# Tuning a minibinder against a cupin domain

The target is Cupin type-2 domain-containing protein.

Target sequence: MEISPNGSRASSIGPAENFTGHARRDPLFTAPAPSRMMGGSVTFDAGARTVWHTHPVGQMLVITSGAGRVGSWGGPVRDVGPGDVVWFAPGEKHWHGAAPDVGMSHIAIVEAEDGVSSDWLEPVTEAQYIGEAWS

Starting minibinder: GSSGSGNSPEGRAIQRELDTLLANFAAALDFGDEAEAERAAEALIRHVLKHGGRPREKAERYLERLLRNKNVLYPDVVRRALRIIKASR

Structure prediction before any mutation:
């Protein structure tokens, strides 16, 4: 049994290469082999979001506070709230972030496939973020 | 020189530690800062330099895969790790 006490893991600010607006990342865990599980908490200011990205094995989000938004390439923007669980399939190009006027926090859980967990792509445009890019 | 113990208990332990170190580096890229990525890269490099062989081949393939993405975080850390590992051949 291993316990990682709250406050023992350094926070970081999400870099502009991976985020629009302000986001704080808090690492939570990386399981030792043979497990491939790893996770972090991300807290977005209102209007902040990730860039488009994929995960080779998928990603689970658990929304913990505030009001969130998620989207997949070519699909509608969906609102999410605390207690919602979002699953992004392997290779699914997607984004997630806060609503325009309310911040959001979630836990993210991914697996590493040979040490690769994420592929980061281009920024989500404002039209995409508000759900108007595909119409 | 490769030691020929890949399927032994020792070889399996070396491989499990490598997989843990790769996951730690991925977590540093996804959720950590550059200092965390540097520490994770140092641990990965030390393991690879100690054991060579299959661990070196897997680590090299992993770092090359990361650099195929133009948006990889902390790319100087990734490039330096790959350079050191390649030089150990």
């Amino acid at each position: 049994m291993e316990i990682s006490p709250n406050g023992s893991r350094a926070s970081s600010i999400g870099p502009a290469e991976n985020f629009t607006g302000h986001a704080r990342r808090d690492p939570l865990f990386t399981a030792p082999a043979p497990s491939r599980m790893m996770g972090g908490s991300v807290t977005f200011d209102a209007g902040a979001r990730t860039v488009w990205h994929t995960h080779p094995v998928g990603q689970m989000l658990v929304i913990t506070s505030g009001a969130g938004r998620v989207g997949s390439w070519g699909g509608p923007v969906r609102d999410v709230g605390p207690g919602d669980v979002v699953w992004f399939a392997p290779g699914e190009k997607h984004w997630h972030g806060a609503a325009p006027d309310v911040g959001m926090s979630h836990i993210a859980i991914v697996e590493a496939e040979d040490g690769v967990s994420s592929d980061w792509l281009e920024p989500v445009t404002e039209a995409q973020y508000i759900g108007e890019a595909w119409s | 020189g490769s030691s020929g113990s890949g399927n032994s208990p020792e070889g399996r332990a070396i491989q499990r530690e490598l997989d843990t170190l790769l996951a730690n580096f991925a977590a540093a890229l996804d959720f950590g800062d550059e200092a965390e990525a540097e520490r994770a890269a140092e641990a990965l490099i030390r393991h690879v330099l100690k054991h060579g062989g299959r661990p070196r081949e897997k680590a090299e393939r992993y770092l090359e895969r990361l650099l195929r993405n133009k948006n990889v975080l902390y790319p100087d850390v990734v490039r330096r790790a790959l350079r050191i590992i390649k030089a150990s051949r």

Every structure here, and every gain, loss or lack of change, is computed rather than measured.

## 1. F to A at position 31

In helix 2 of the binder, F31 rests against the target's P27, G39, G40 and A108. Swapping it for alanine is predicted to diminish binding sharply, and the model can no longer place the binder with confidence. Glycines have no side chains, so they probably leave room that a ring can cover and a methyl group cannot. The starting design remains the running best.

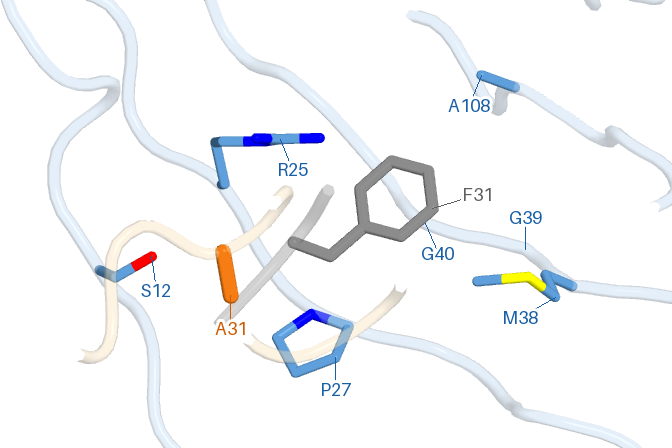
F to A at position 31, with the old side chain gray, the new one orange, and target residues including P27, G39, G40 and A108 blue. Only one of the repeated predictions is pictured each time, with dashes for its possible hydrogen bonds; the text counts only contacts that most of the models share.

## 2. N to L at position 69

The binder's loop residue N69 hydrogen-bonds to the backbone of target W120. With leucine here, the design ranks lower and is set aside. L69 leans on target D119, and binder R65 gains a hydrogen bond to the target's E113 backbone, while binder K58 loses its salt bridge to target D114. Leucine's side chain cannot hydrogen-bond, which may explain the drop.

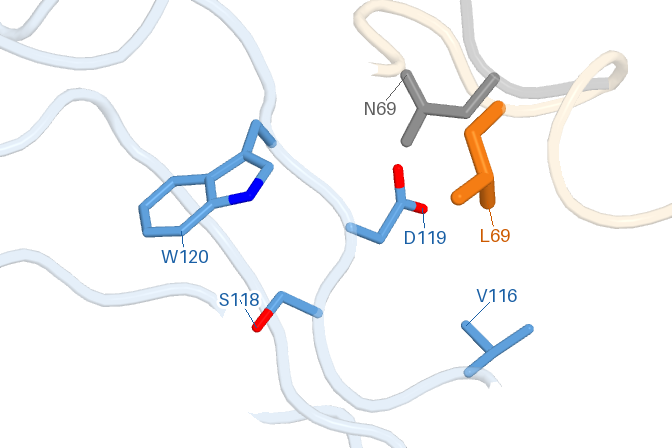
N to L at position 69, beside target D119 and W120.

## 3. D to E at position 33

D33, in a binder loop, only grazes target S12. The glutamate version is less likely to bind, by the model, so D33 stays. The longer side chain keeps the charge and sits more fully against S12, so the contacts do not explain the loss.

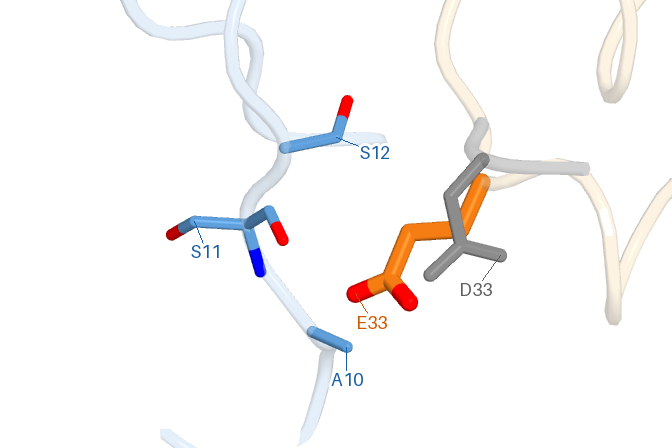
D to E at position 33, near target A10, S11 and S12.

## 4. F to I at position 31

This swap puts isoleucine where the binder's ring meets target P27, G39, G40 and A108. The design ranks far lower, and F31 is retained. No reliable arrangement of the complex emerges. Hydrophobicity alone seems insufficient, perhaps because a branched chain cannot lie flat on these strands.

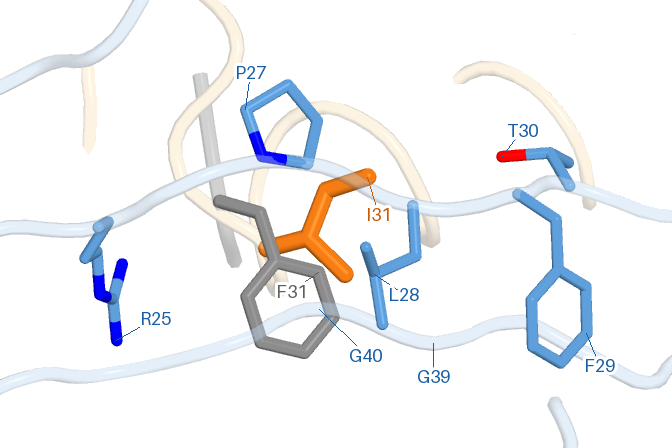
F to I at position 31, with target R25, P27, G39 and G40.

## 5. A to I at position 26

Binder A26, in helix 2, sits against target M38. Isoleucine is predicted to diminish binding and is not kept. The binder's placement becomes uncertain, leaving no new contacts to trust. A bulkier side chain may keep the helix from approaching closely.

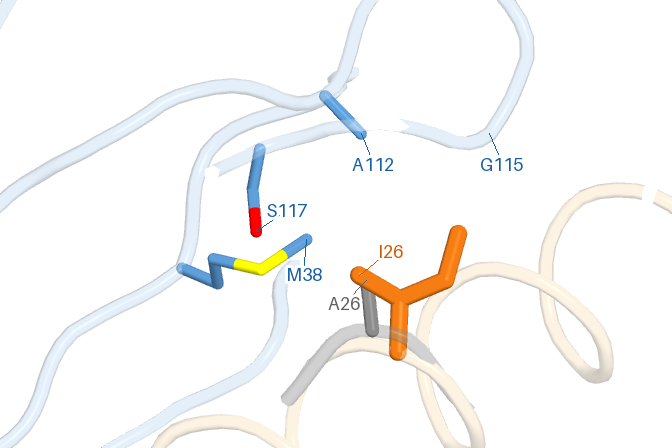
A to I at position 26, with target M38, A112, G115 and S117.

## 6. N to G at position 24

On the same binder helix, N24 brushes target T30. Glycine leaves the ranking about the same, and the running best is unchanged. The faint contact persists, and binder F31 now also touches target M38. The asparagine side chain apparently contributes little.

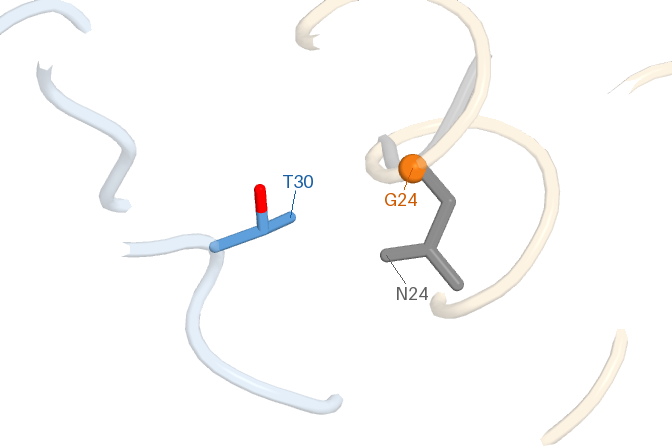
N to G at position 24, next to target T30.

## 7. L to P at position 73

L73 lies in a binder loop against target P15 and N18. Proline is predicted to boost binding, making this design the running best. P73 settles against target W120, while binder N71 gives up its hydrogen bond to the W120 backbone and uses its own backbone to bond to target N18. Proline's rigid ring may hold the loop in a shape that suits this surface.

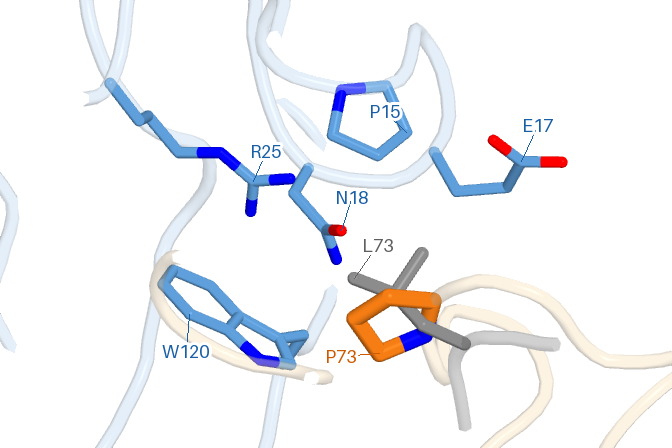
L to P at position 73, among target P15, N18 and W120.

## 8. L to R at position 22

From helix 2, binder L22 makes only glancing contact with target D114 and G115. With arginine the design ranks far higher, and R22 joins P73 in the running best.

R22 lies along D114 and forms a salt bridge with it. Binder Y62 also gains contact with D114, while binder K58 loses its contact and salt bridge there. A long, positive side chain suits this acidic loop residue, and position 22 may be a better place to reach it from than position 58.

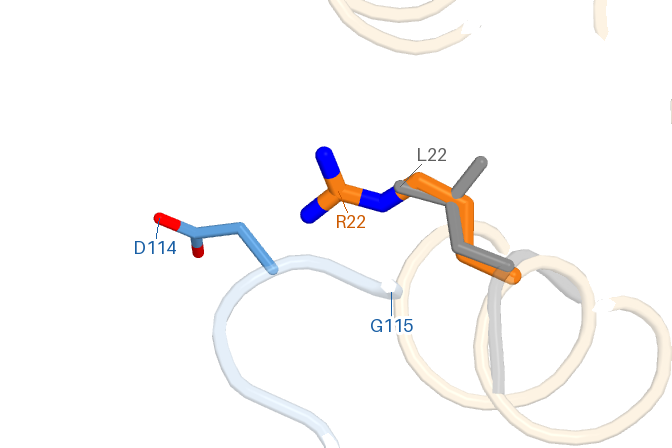
L to R at position 22, with target D114 and G115.

## 9. Y to T at position 62

Y62, in the binder's helix 4, covers target D114, G115 and V116 and hydrogen-bonds to the G115 backbone. Predicted binding hardly changes with threonine, so Y62 stays. T62 touches G115 and bonds to the D114 backbone, while binder R22 and L66 pick up contacts with G115 and V116, respectively. These neighbors plausibly make up for the missing ring.

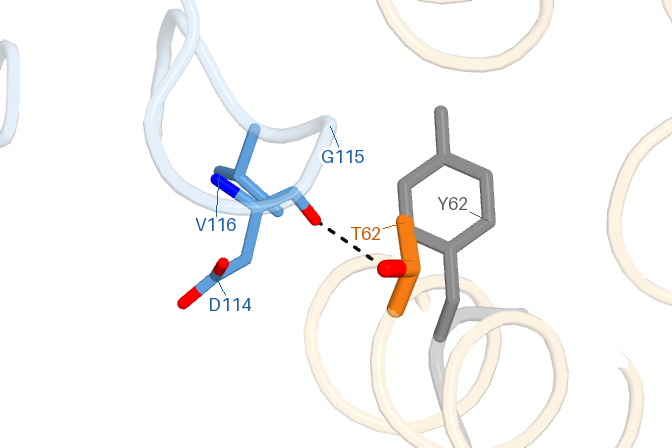
Y to T at position 62, alongside target D114, G115 and V116.

## 10. R to S at position 22

Serine replaces the binder arginine that pairs with target D114. By the model, this design is less likely to bind, and the running best keeps R22. S22 just skims target G115. Short and uncharged, it probably cannot make up for the salt bridge.

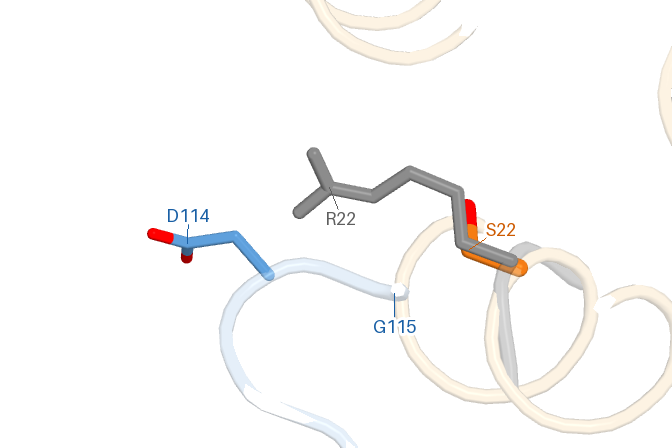
R to S at position 22, near target D114 and G115.

## 11. R to P at position 65

In helix 4 of the running best, R65 rests on target V116 and forms a salt bridge with target D119. The proline variant ranks far lower and is dropped. P65 has no lasting contact with the target, and binder Y62 and N69 lose their packing against D114 and D119, respectively. Besides removing the charge, proline lacks the backbone NH that a helix uses, so it may distort helix 4. The residue that suits loop position 73 thus fares very differently here.

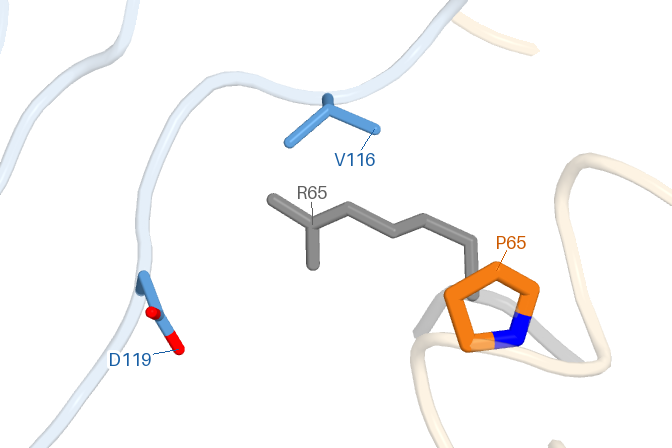
R to P at position 65, with target V116 and D119.

## 12. R to E at position 22

This step reverses the charge of binder R22, the salt-bridge partner of target D114. The swap is predicted to diminish binding, so arginine remains. E22 makes only slight contact with target D114 and G115. Leucine, serine and glutamate all lack the salt bridge and all rank below arginine, which points to the charge pair as the useful feature.

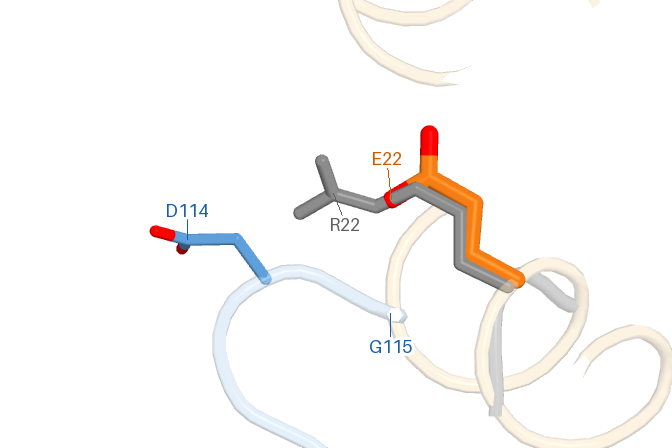
R to E at position 22, beside target D114 and G115.

## 13. A to N at position 23

Binder A23, in helix 2, is just within reach of target T30, M38, A112 and G115. Asparagine makes the design more likely to bind, by the model, and is carried forward with R22 and P73. N23 hydrogen-bonds to the backbone of target A31 and S35. Its amide can both donate and accept hydrogen bonds, which likely secures a loop that alanine's methyl group cannot engage.

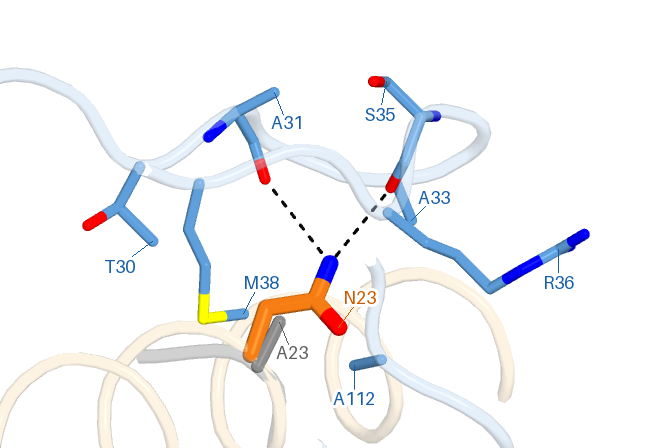
A to N at position 23, with target T30, A31, S35 and M38.

## 14. T to E at position 20

One helical turn earlier, binder T20 touches target P32 and hydrogen-bonds to the backbone of target A33. Glutamate ranks about level with it, and T20 is kept. E20 only brushes those residues. Binder N23 also loses its hydrogen bonds to the target, as does the F31 backbone at target S12. The contacts do not explain why these losses cost so little, a reason for caution about crediting any single hydrogen bond.

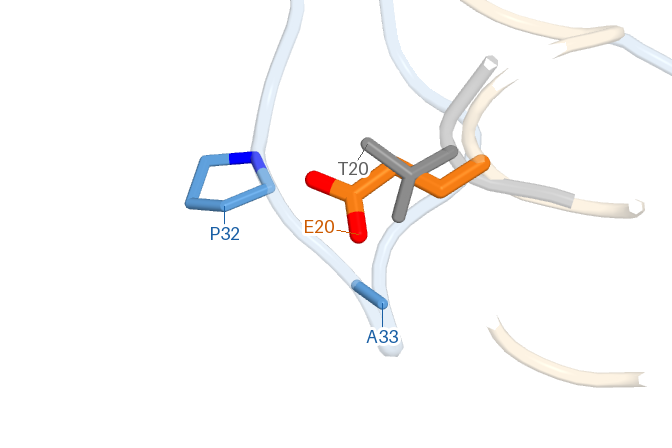
T to E at position 20, next to target P32 and A33.

## 15. F to V at position 31

In the running best, F31 covers target P27, G39, G40 and A108, and its backbone bonds to target S12. With valine the design is far less likely to bind, by the model, and the swap is discarded.

V31 merely grazes target S12, P15 and R25. Binder A26 and A27 come away from target M38, and binder G32 loses its backbone bond to S12. New contacts, from binder A26 to target G115 and binder N69 to target D119, evidently do not compensate. As with alanine and isoleucine, the likely problem is the absence of a broad, flat ring.

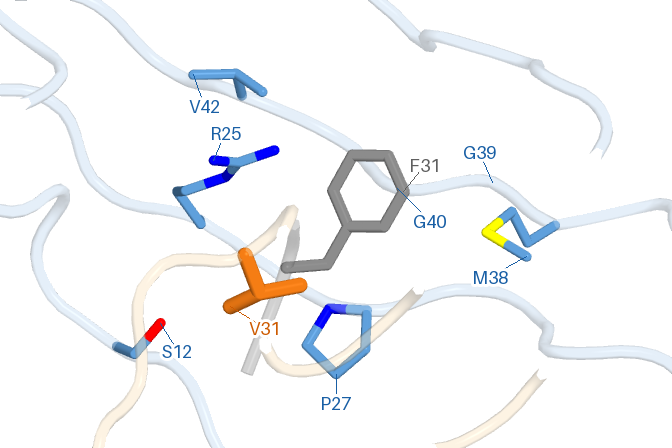
F to V at position 31, among target S12, R25, P27, M38, G39 and G40.

## 16. D to S at position 33

The binder's loop residue D33 lightly touches target A10, S11 and S12. Serine has essentially no effect on predicted binding, so the running best stands. S33 keeps a faint contact with S12, while binder F31 loses its backbone bond to that residue. The negative charge seems dispensable, although glutamate's lower rank shows that not every swap here is neutral.

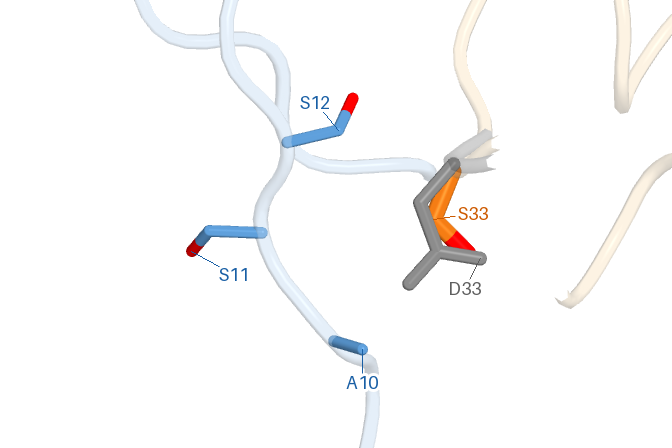
D to S at position 33, with target A10, S11 and S12.

## What this target wants from a binder

The overall best design comes from step 13 and ranks far higher than the start. It carries L to P at position 73, L to R at position 22 and A to N at position 23.

Final sequence: GSSGSGNSPEGRAIQRELDTLRNNFAAALDFGDEAEAERAAEALIRHVLKHGGRPREKAERYLERLLRNKNVPYPDVVRRALRIIKASR

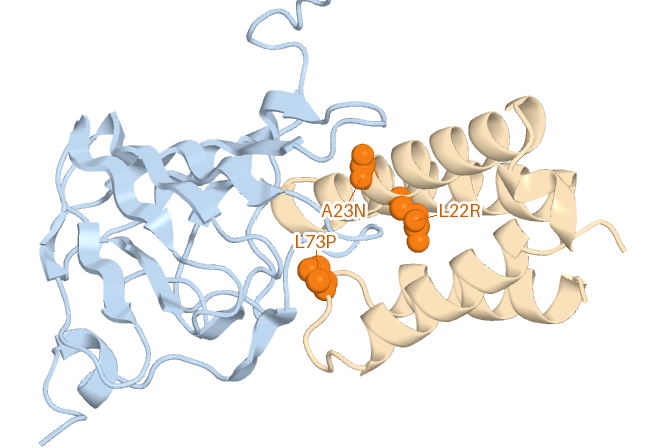
The whole final complex, with the target pale blue, the binder pale orange, and side chains that differ from the start as orange spheres.

The predictions favor an interface built around the binder's helix 2. It wants a flat aromatic ring at 31 over target P27, G39, G40 and A108, and a small side chain at 26 against target M38. Arginine at 22 pairs with target D114, and an amide at 23 reaches the backbone of target A31 and S35. Binder D30 and Y74 also form hydrogen bonds to the target, but no swap tests their importance.

Further along the binder, the model prefers arginine at 65 for target V116 and D119, with asparagine at 69 and proline at 73 around target W120. Binder positions 20, 24 and 62 each tolerate the one alternative tried, and 33 accepts serine.

The predictions argue against small or branched aliphatic residues at 31 and proline within helix 4 at 65, which carry the largest penalties. They also disfavor added bulk at 26, leucine at 69, glutamate at 33 and loss of the positive charge at 22.